The binder covered a helical surface of a DUF3227 domain-containing protein from the TACK group, where aliphatic and aromatic side chains form a hydrophobic patch accompanied by a lysine and an arginine. All structures and binding outcomes described here were predicted by computation, and none came from an assay.

Target sequence: MNEMLDAVDRIVLEAIDEALSILGDKGRESIYYFIEREYLIEKEDIPSNLKKFSDCLHLIFGIGSNVIERHIINTLKKKANVEVKLDDDLDFVESMEIVKGIIRKKVSMT

Starting minibinder, 85 residues: SIILENADFTPPLKDEDGNYLAAALDKDGDLFFFAYHKEDPDEEEAEAPATILTFDDDGNPSIAARATFRVTFDENGNIVKAVEL

A model of the two together, with the target as the first chain:
């Protein structure tokens, strides 16, 4: 149980970390700082607080948050080898939860 | 008024709807996040709302300002200049 939750959350966090790297090290670390300061969420808890994470991205990037959010989703799909077609009208949290659900099923089958 | 010409601009990240995000670190250590839209990928400039971060002596960020810039692109679509409007 704990190992499975850690595994899914770890994959999601790795995808977020990789996706945010396009902002440079200072940019990525600044996002983690704001999430902790403004939303009281530690980096390791982001995968279980995706709505607040999205809110924080919108605080920092405004309309640019859509670009980052789509990049995160695509990075997660690639890292987890998930080939799912997501409806264009799904928001970030809905999309991420669908992909997380698929990952969770994969992990529980092994 | 802020002008960035010799800043360390990142290549832009693009979505499928023509929205872009790019970053720049200026010579003073301030970090800029530019968000913009291009209907035509070959546009030579765009208006880009930006969030500006400054860092204290301990390296902690704060939002210093939000401002709109006119950004100018090279032939590869990379930002080469940003001028505060």
């Amino acid at each position: 149980m704990n190992e499975m939750l850690d595994a899914v959350d770890r994959i999601v966090l790795e995808a977020i970390d990789e996706a945010l790297s396009i902002l440079g090290d200072k940019g990525r670390e600044s996002i983690y700082y704001f999430i902790e300061r403004e939303y009281l969420i530690e980096k390791e808890d982001i995968p279980s607080n995706l709505k607040k994470f999205s809110d924080c991205l919108h605080l920092i990037f405004g309309i640019g948050s859509n670009v980052i959010e789509r990049h995160i989703i695509n990075t997660l799909k690639k890292k987890a080898n998930v080939e799912v077609k997501l409806d264009d009208d799904l928001d970030f949290v809905e999309s991420m939860e669908i992909v997380k659900g698929i990952i969770r099923k994969k992990v529980s089958m092994t | 008024s802020i002008i960035l010409e010799n800043a360390d601009f990142t290549p832009p990240l693009k979505d499928e709807d023509g929205n872009y995000l790019a970053a720049a670190l200026d010579k003073d250590g301030d970090l800029f996040f530019f968000a913009y839209h291009k209907e035509d990928p070959d546009e030579e400039e765009a208006e880009a709302p930006a969030t500006i971060l400054t860092f204290d002596d301990d390296g902690n960020p704060s939002i210093a300002a939000r401002a709109t810039f006119r950004v100018t692109f090279d032939e590869n679509g990379n930002i080469v200049k940003a001028v505060e409007l």

Each design was made from, and compared with, the best one so far, called the parent.

## Design 1: D15→W

D15→W underperformed the starting design in silico. On binder strand 2, the aspartate had rested against target V67; with tryptophan, the binder could not be placed reliably. The large ring may not have fitted, despite its hydrophobic neighbour.

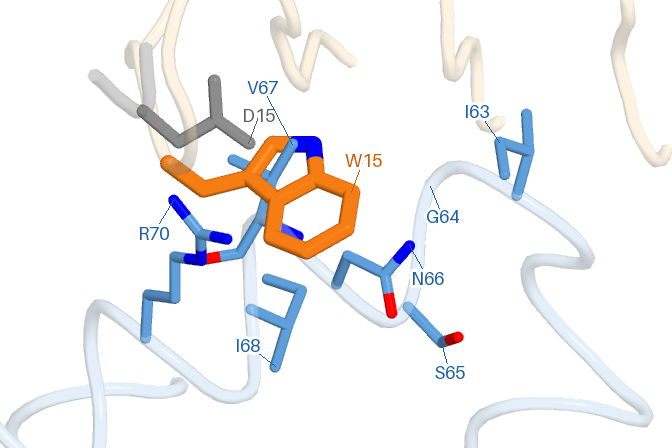
D15→W overlaid on the parent's pose near target V67 and R70, with the old side chain gray, the new one orange and target residues blue. Here and below, any dashes link polar atoms that lie close in one sampled model; the discussion ignores those that don't recur across predictions.

## Design 2: P12→A + L21→F + F33→V

P12→A + L21→F + F33→V was inferior by the score. Binder L21 (strand 3) had touched target F61 and V67, and binder F33 (strand 4) had covered target L23, G27, I60 and F61, while loop residue P12 had no lasting contact. The pose became uncertain, perhaps because the hydrophobic surfaces no longer matched.

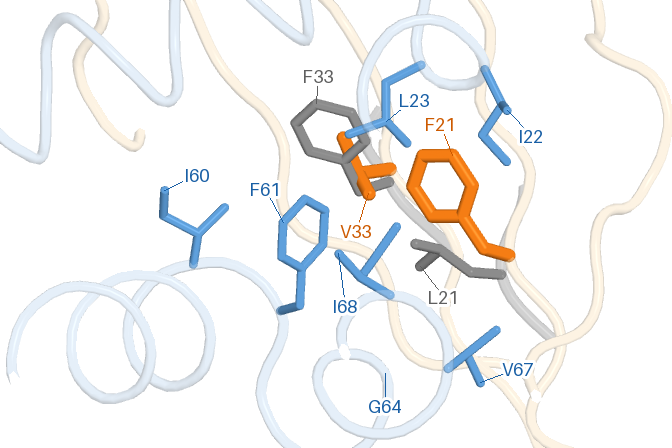
L21→F and F33→V overlaid on the parent's pose near target L23, I60, F61 and V67.

## Design 3: L13→V + G29→L + P61→L

L13→V + G29→L + P61→L was predicted to weaken binding. Binder L13 had nestled among target I22, V67, I68 and H71, G29 had grazed target K26, and P61 had met target S30, Y33 and F34. No dependable pose emerged. Valine's shorter reach is one possible cause, and either new leucine is another.

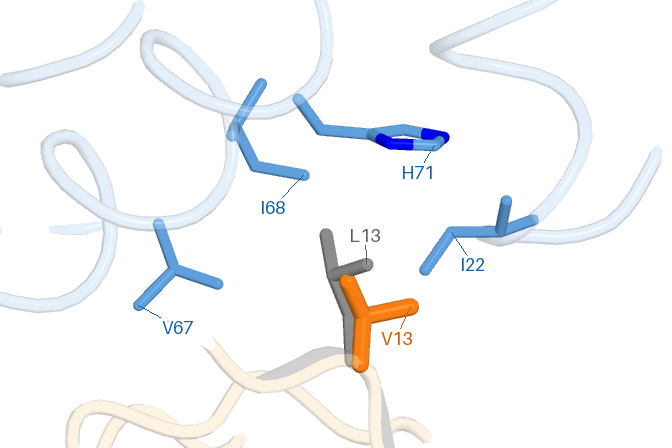
L13→V superimposed on the parent's pose, with target I22, V67, I68 and H71.

## Design 4: L25→A + L31→F + N60→D

With L25→A + L31→F + N60→D, the binder underperformed in silico. Both leucines had leaned on target K26, and binder N60 on target Y33. The new placement was unclear; reshaping the cover over the lysine's nonpolar stem could have contributed.

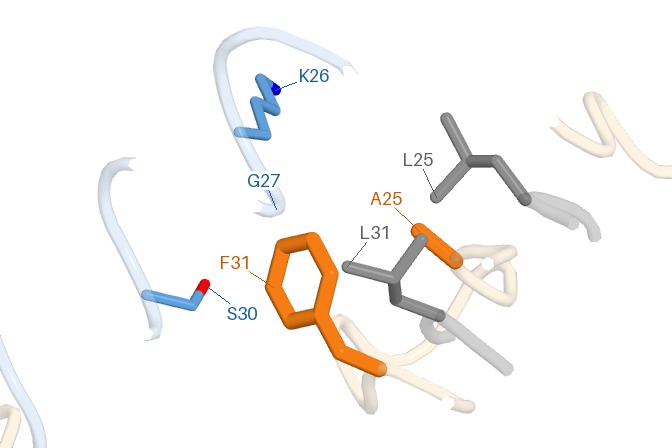
L25→A and L31→F beside target K26, G27 and S30.

## Design 5: Y20→V

Y20→V was far inferior by the score. This strand 3 tyrosine had only brushed target V67, yet replacing it left no trustworthy pose. So slight a contact does not explain the loss; the ring may have supported the binder's own fold.

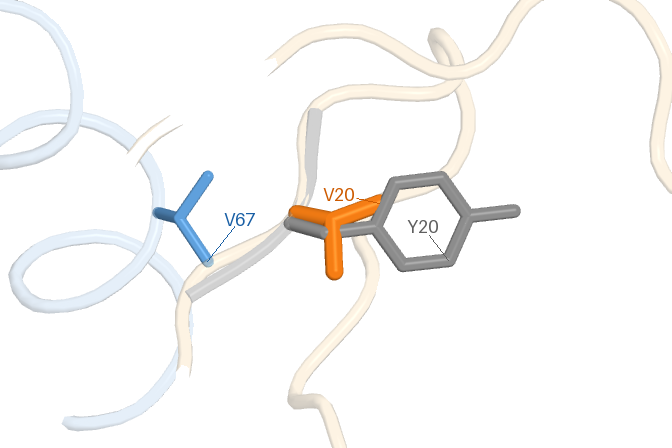
Y20→V near target V67.

## Design 6: D17→W + F33→M + P61→F

D17→W + F33→M + P61→F was predicted to weaken binding greatly. It removed a loop carboxylate that had paired with target R70, the ring against target I60 and F61, and the proline against target Y33 and F34. Any of these losses could explain why the binder found no convincing placement.

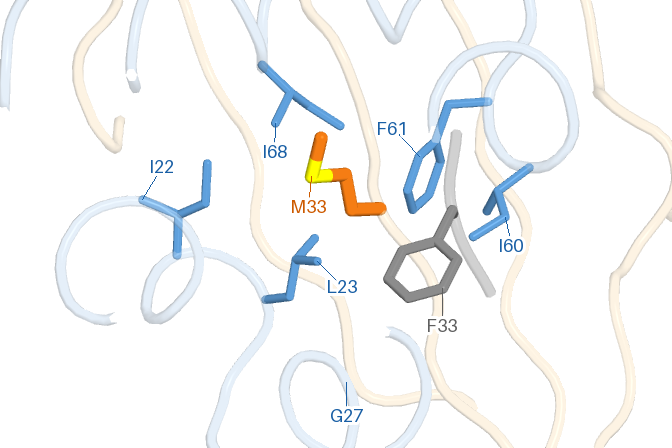
F33→M among target L23, G27, I60 and F61.

## Design 7: E75→D

E75→D outperformed the starting design in silico and became the parent. Neither side chain at this loop position contacted the target steadily. Elsewhere, binder E16 no longer lay near the like-charged target D88, and in this parent both D15 and E16 formed salt bridges with target R70. Better charge pairing may have helped, though any link to the substitution was indirect.

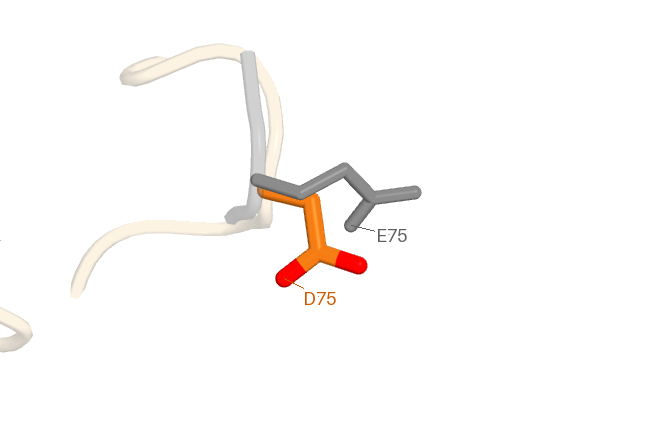
E75→D, with no target residue near enough to draw.

## Design 8: K27→D

K27→D was far inferior to the new parent by the score. This binder loop position had no stable target contact before or after, so contacts offer no explanation. Reversing a charge in an already acidic loop might have strained it.

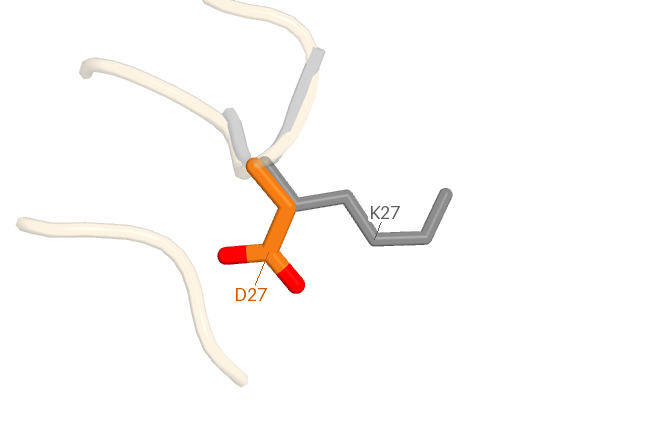
K27→D, with no target residue within drawing range.

## Design 9: H37→F

For H37→F, the prediction was weaker binding. Neither residue on binder strand 4 engaged the target consistently, but the salt bridge from binder D15 to target R70 disappeared. That indirect loss may account for the decline.

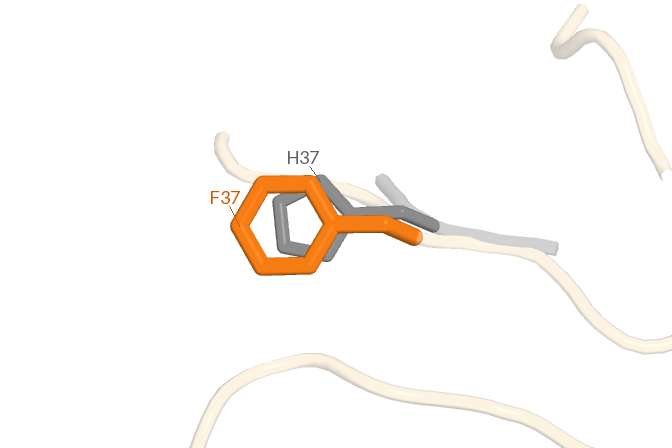
H37→F, too far from the target for its residues to appear.

## Design 10: E16→D + Y36→F + P41→E

E16→D + Y36→F + P41→E underperformed in silico. Binder E16 had formed a salt bridge with target R70, which the shorter aspartate scarcely reached. Positions 36 and 41 had no steady contacts in either form, making the lost bridge a plausible but unisolated cause.

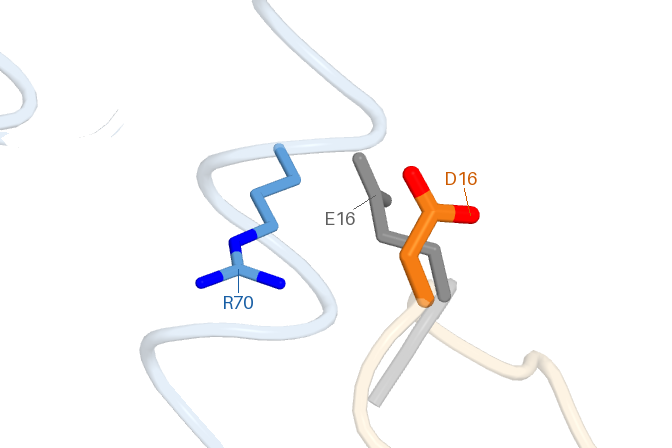
E16→D beside target R70.

## Design 11: F33→I

F33→I alone was predicted to weaken binding sharply. The binder's phenylalanine had spanned target L23, G27, I60 and F61, whereas isoleucine retained only F61. Hydrophobicity was apparently insufficient without the ring's breadth and reach.

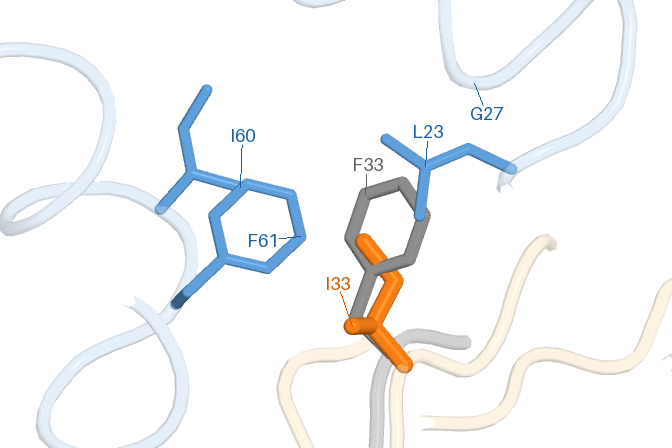
F33→I facing target L23, G27, I60 and F61.

## Design 12: F55→W + N60→F + P61→Q

F55→W + N60→F + P61→Q underperformed heavily in silico. Binder F55 (strand 5) had lain against target K26, N60 (strand 6) against target Y33, and P61 against target S30, Y33 and F34. No reliable pose remained, possibly because the larger side chains crowded this helix.

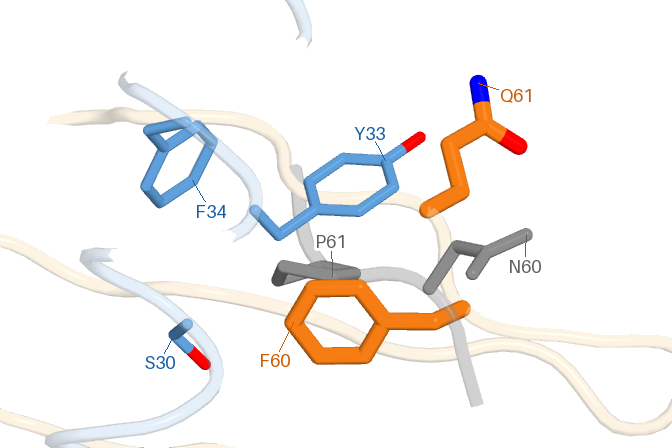
N60→F and P61→Q overlaid on the parent's pose near target S30, Y33 and F34.

## Design 13: P41→E + P49→L + E84→Q

P41→E + P49→L + E84→Q was far superior by the score and was carried forward with E75→D. These binder positions, in a loop, strand 5 and strand 7 respectively, had no persistent target contacts before or after, so contacts leave the gain unexplained. Replacing a strand proline can restore backbone hydrogen bonding and might have steadied the sheet. No substitution was tried alone, however, and P41→E had also appeared in the inferior design 10.

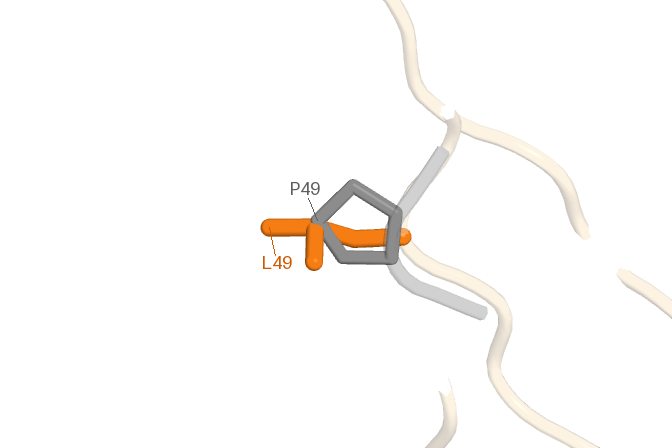
P49→L, with no target residue close enough to show.

## Design 14: E44→P

Added to this parent, E44→P was inferior by the score. Neither residue held a target contact that would explain this. Proline may have restricted the binder loop unfavorably.

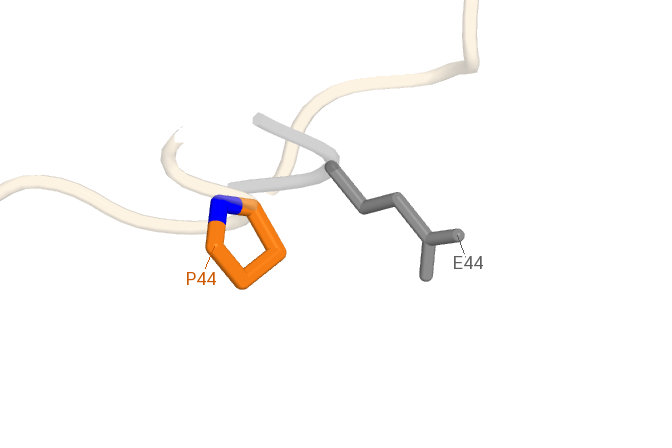
E44→P, with the target outside drawing range.

## Design 15: D15→Y

D15→Y greatly weakened predicted binding. Tyrosine lay against target V67 and R70 but could not keep the aspartate's salt bridge to R70, and binder D17 lost its bridge too. Contact with target I68 also passed from binder L13 to L21. The added packing seemingly did not repay the lost charge pairing.

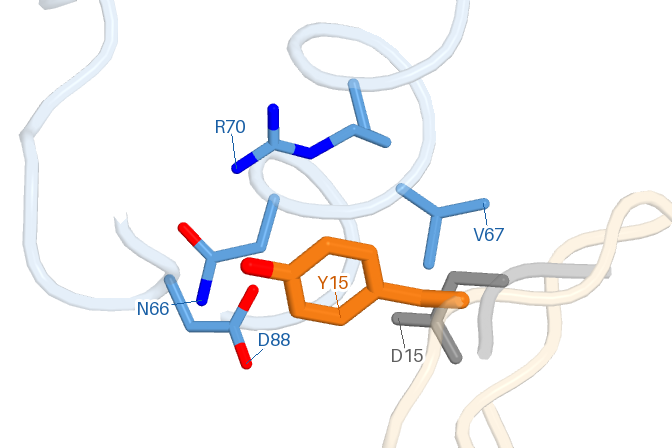
D15→Y with target N66, V67, R70 and D88.

## Design 16: L21→A + L53→V + N60→F

L21→A + L53→V + N60→F came out far inferior by the score. Binder A21 still touched target F61 and V67 and added I68, while V53 and F60 stayed on target F34 and Y33 respectively. The pose shifted, however, suggesting that the same partners were met with a poorer fit.

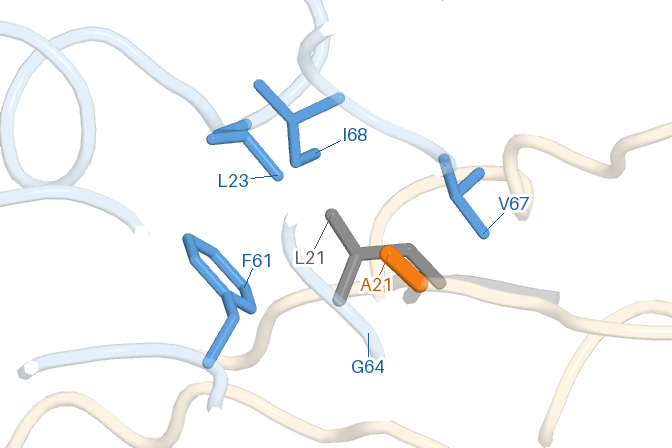
L21→A near target F61, V67 and I68.

## Design 17: L21→Y + T51→F + F55→Y

L21→Y + T51→F + F55→Y underperformed by a wide margin in silico. Binder T51 on strand 5 had hydrogen-bonded to the backbone of target I60, which a phenylalanine side chain cannot do. The tyrosines brought hydroxyls where L21 had met target F61 and V67 and F55 had met target K26. Either kind of change might explain the unresolved pose.

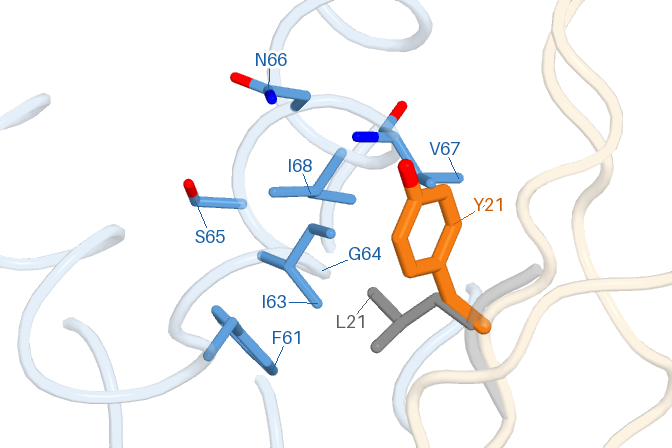
L21→Y superimposed on the parent's pose near target F61, G64 and V67.

## Design 18: L21→Q

On its own, L21→Q was predicted to weaken binding severely. The binder adopted a different pose: instead of meeting target F61 and V67, position 21 hydrogen-bonded to target S30 and touched F34. A polar amide probably suited the original hydrophobic site poorly.

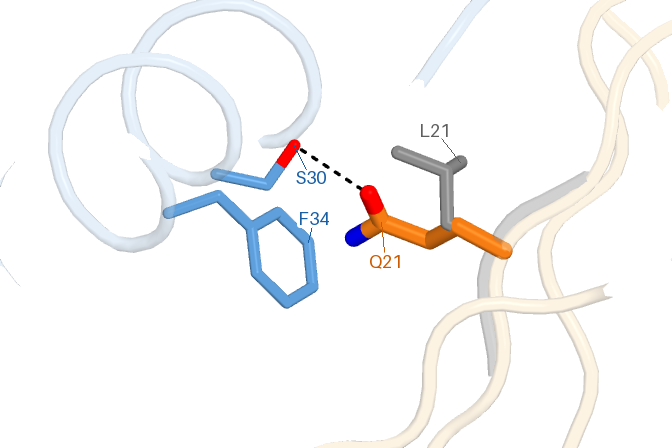
L21→Q near target S30 and F34, with the parent laid onto the new pose.

## Design 19: D15→F + L53→R + F55→D

D15→F + L53→R + F55→D proved far inferior by the score. It removed the acid by which binder D15 paired with target R70 and put charges where nonpolar side chains had met target F34 and K26. With no credible pose, nothing indicated that the new aspartate paired with that lysine.

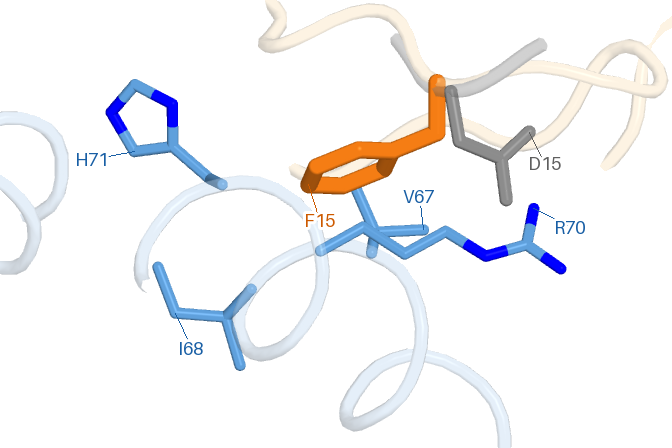
D15→F overlaid on the parent's pose near target V67, R70 and H71.

## What the target wants

Design 13 was the best overall and far superior to the start by the score, carrying P41→E + P49→L + E75→D + E84→Q. Its interface was predicted with confidence.

Final sequence: SIILENADFTPPLKDEDGNYLAAALDKDGDLFFFAYHKEDEDEEEAEALATILTFDDDGNPSIAARATFRVTFDDNGNIVKAVQL

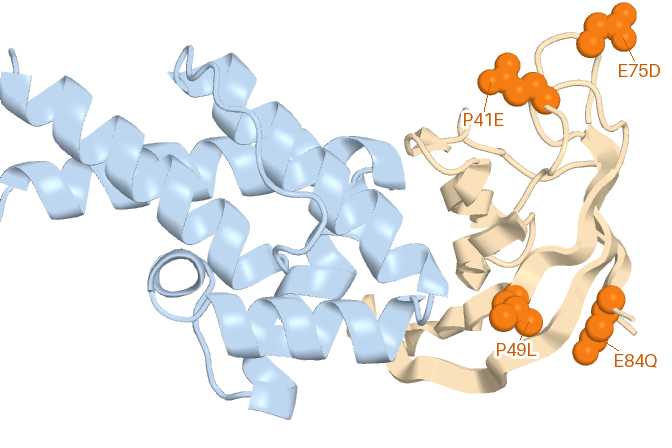
The final complex, with the target pale blue, the binder pale orange and side chains that differ from the start as orange spheres.

The predictions favor a sheet that presents binder L13, L21 and F33 to the hydrophobic patch around target F61 and V67. Single substitutions support a broad aromatic ring at 33 and a nonpolar leucine at 21. Target R70 appears to want acidic partners, supplied by binder D15, E16 and D17.

The other contacts were changed only in combination or left untested. The favored design kept binder L25, L31 and F55 against target K26, and binder L53, N60, P61 and I63 around target Y33 and F34. Binder T51 and R66 supplied hydrogen bonds to the backbone of target I60 and L59 respectively.

The predictions argue against aromatics at binder position 15, glutamine at 21, smaller branched residues at 20 or 33, and charge reversal at 27. Every design that altered a contacting residue was inferior by the score. Gains came only from positions without steady target contacts, though several changes there also underperformed, so the predictions favor preserving this binding face while cautiously varying the scaffold around it.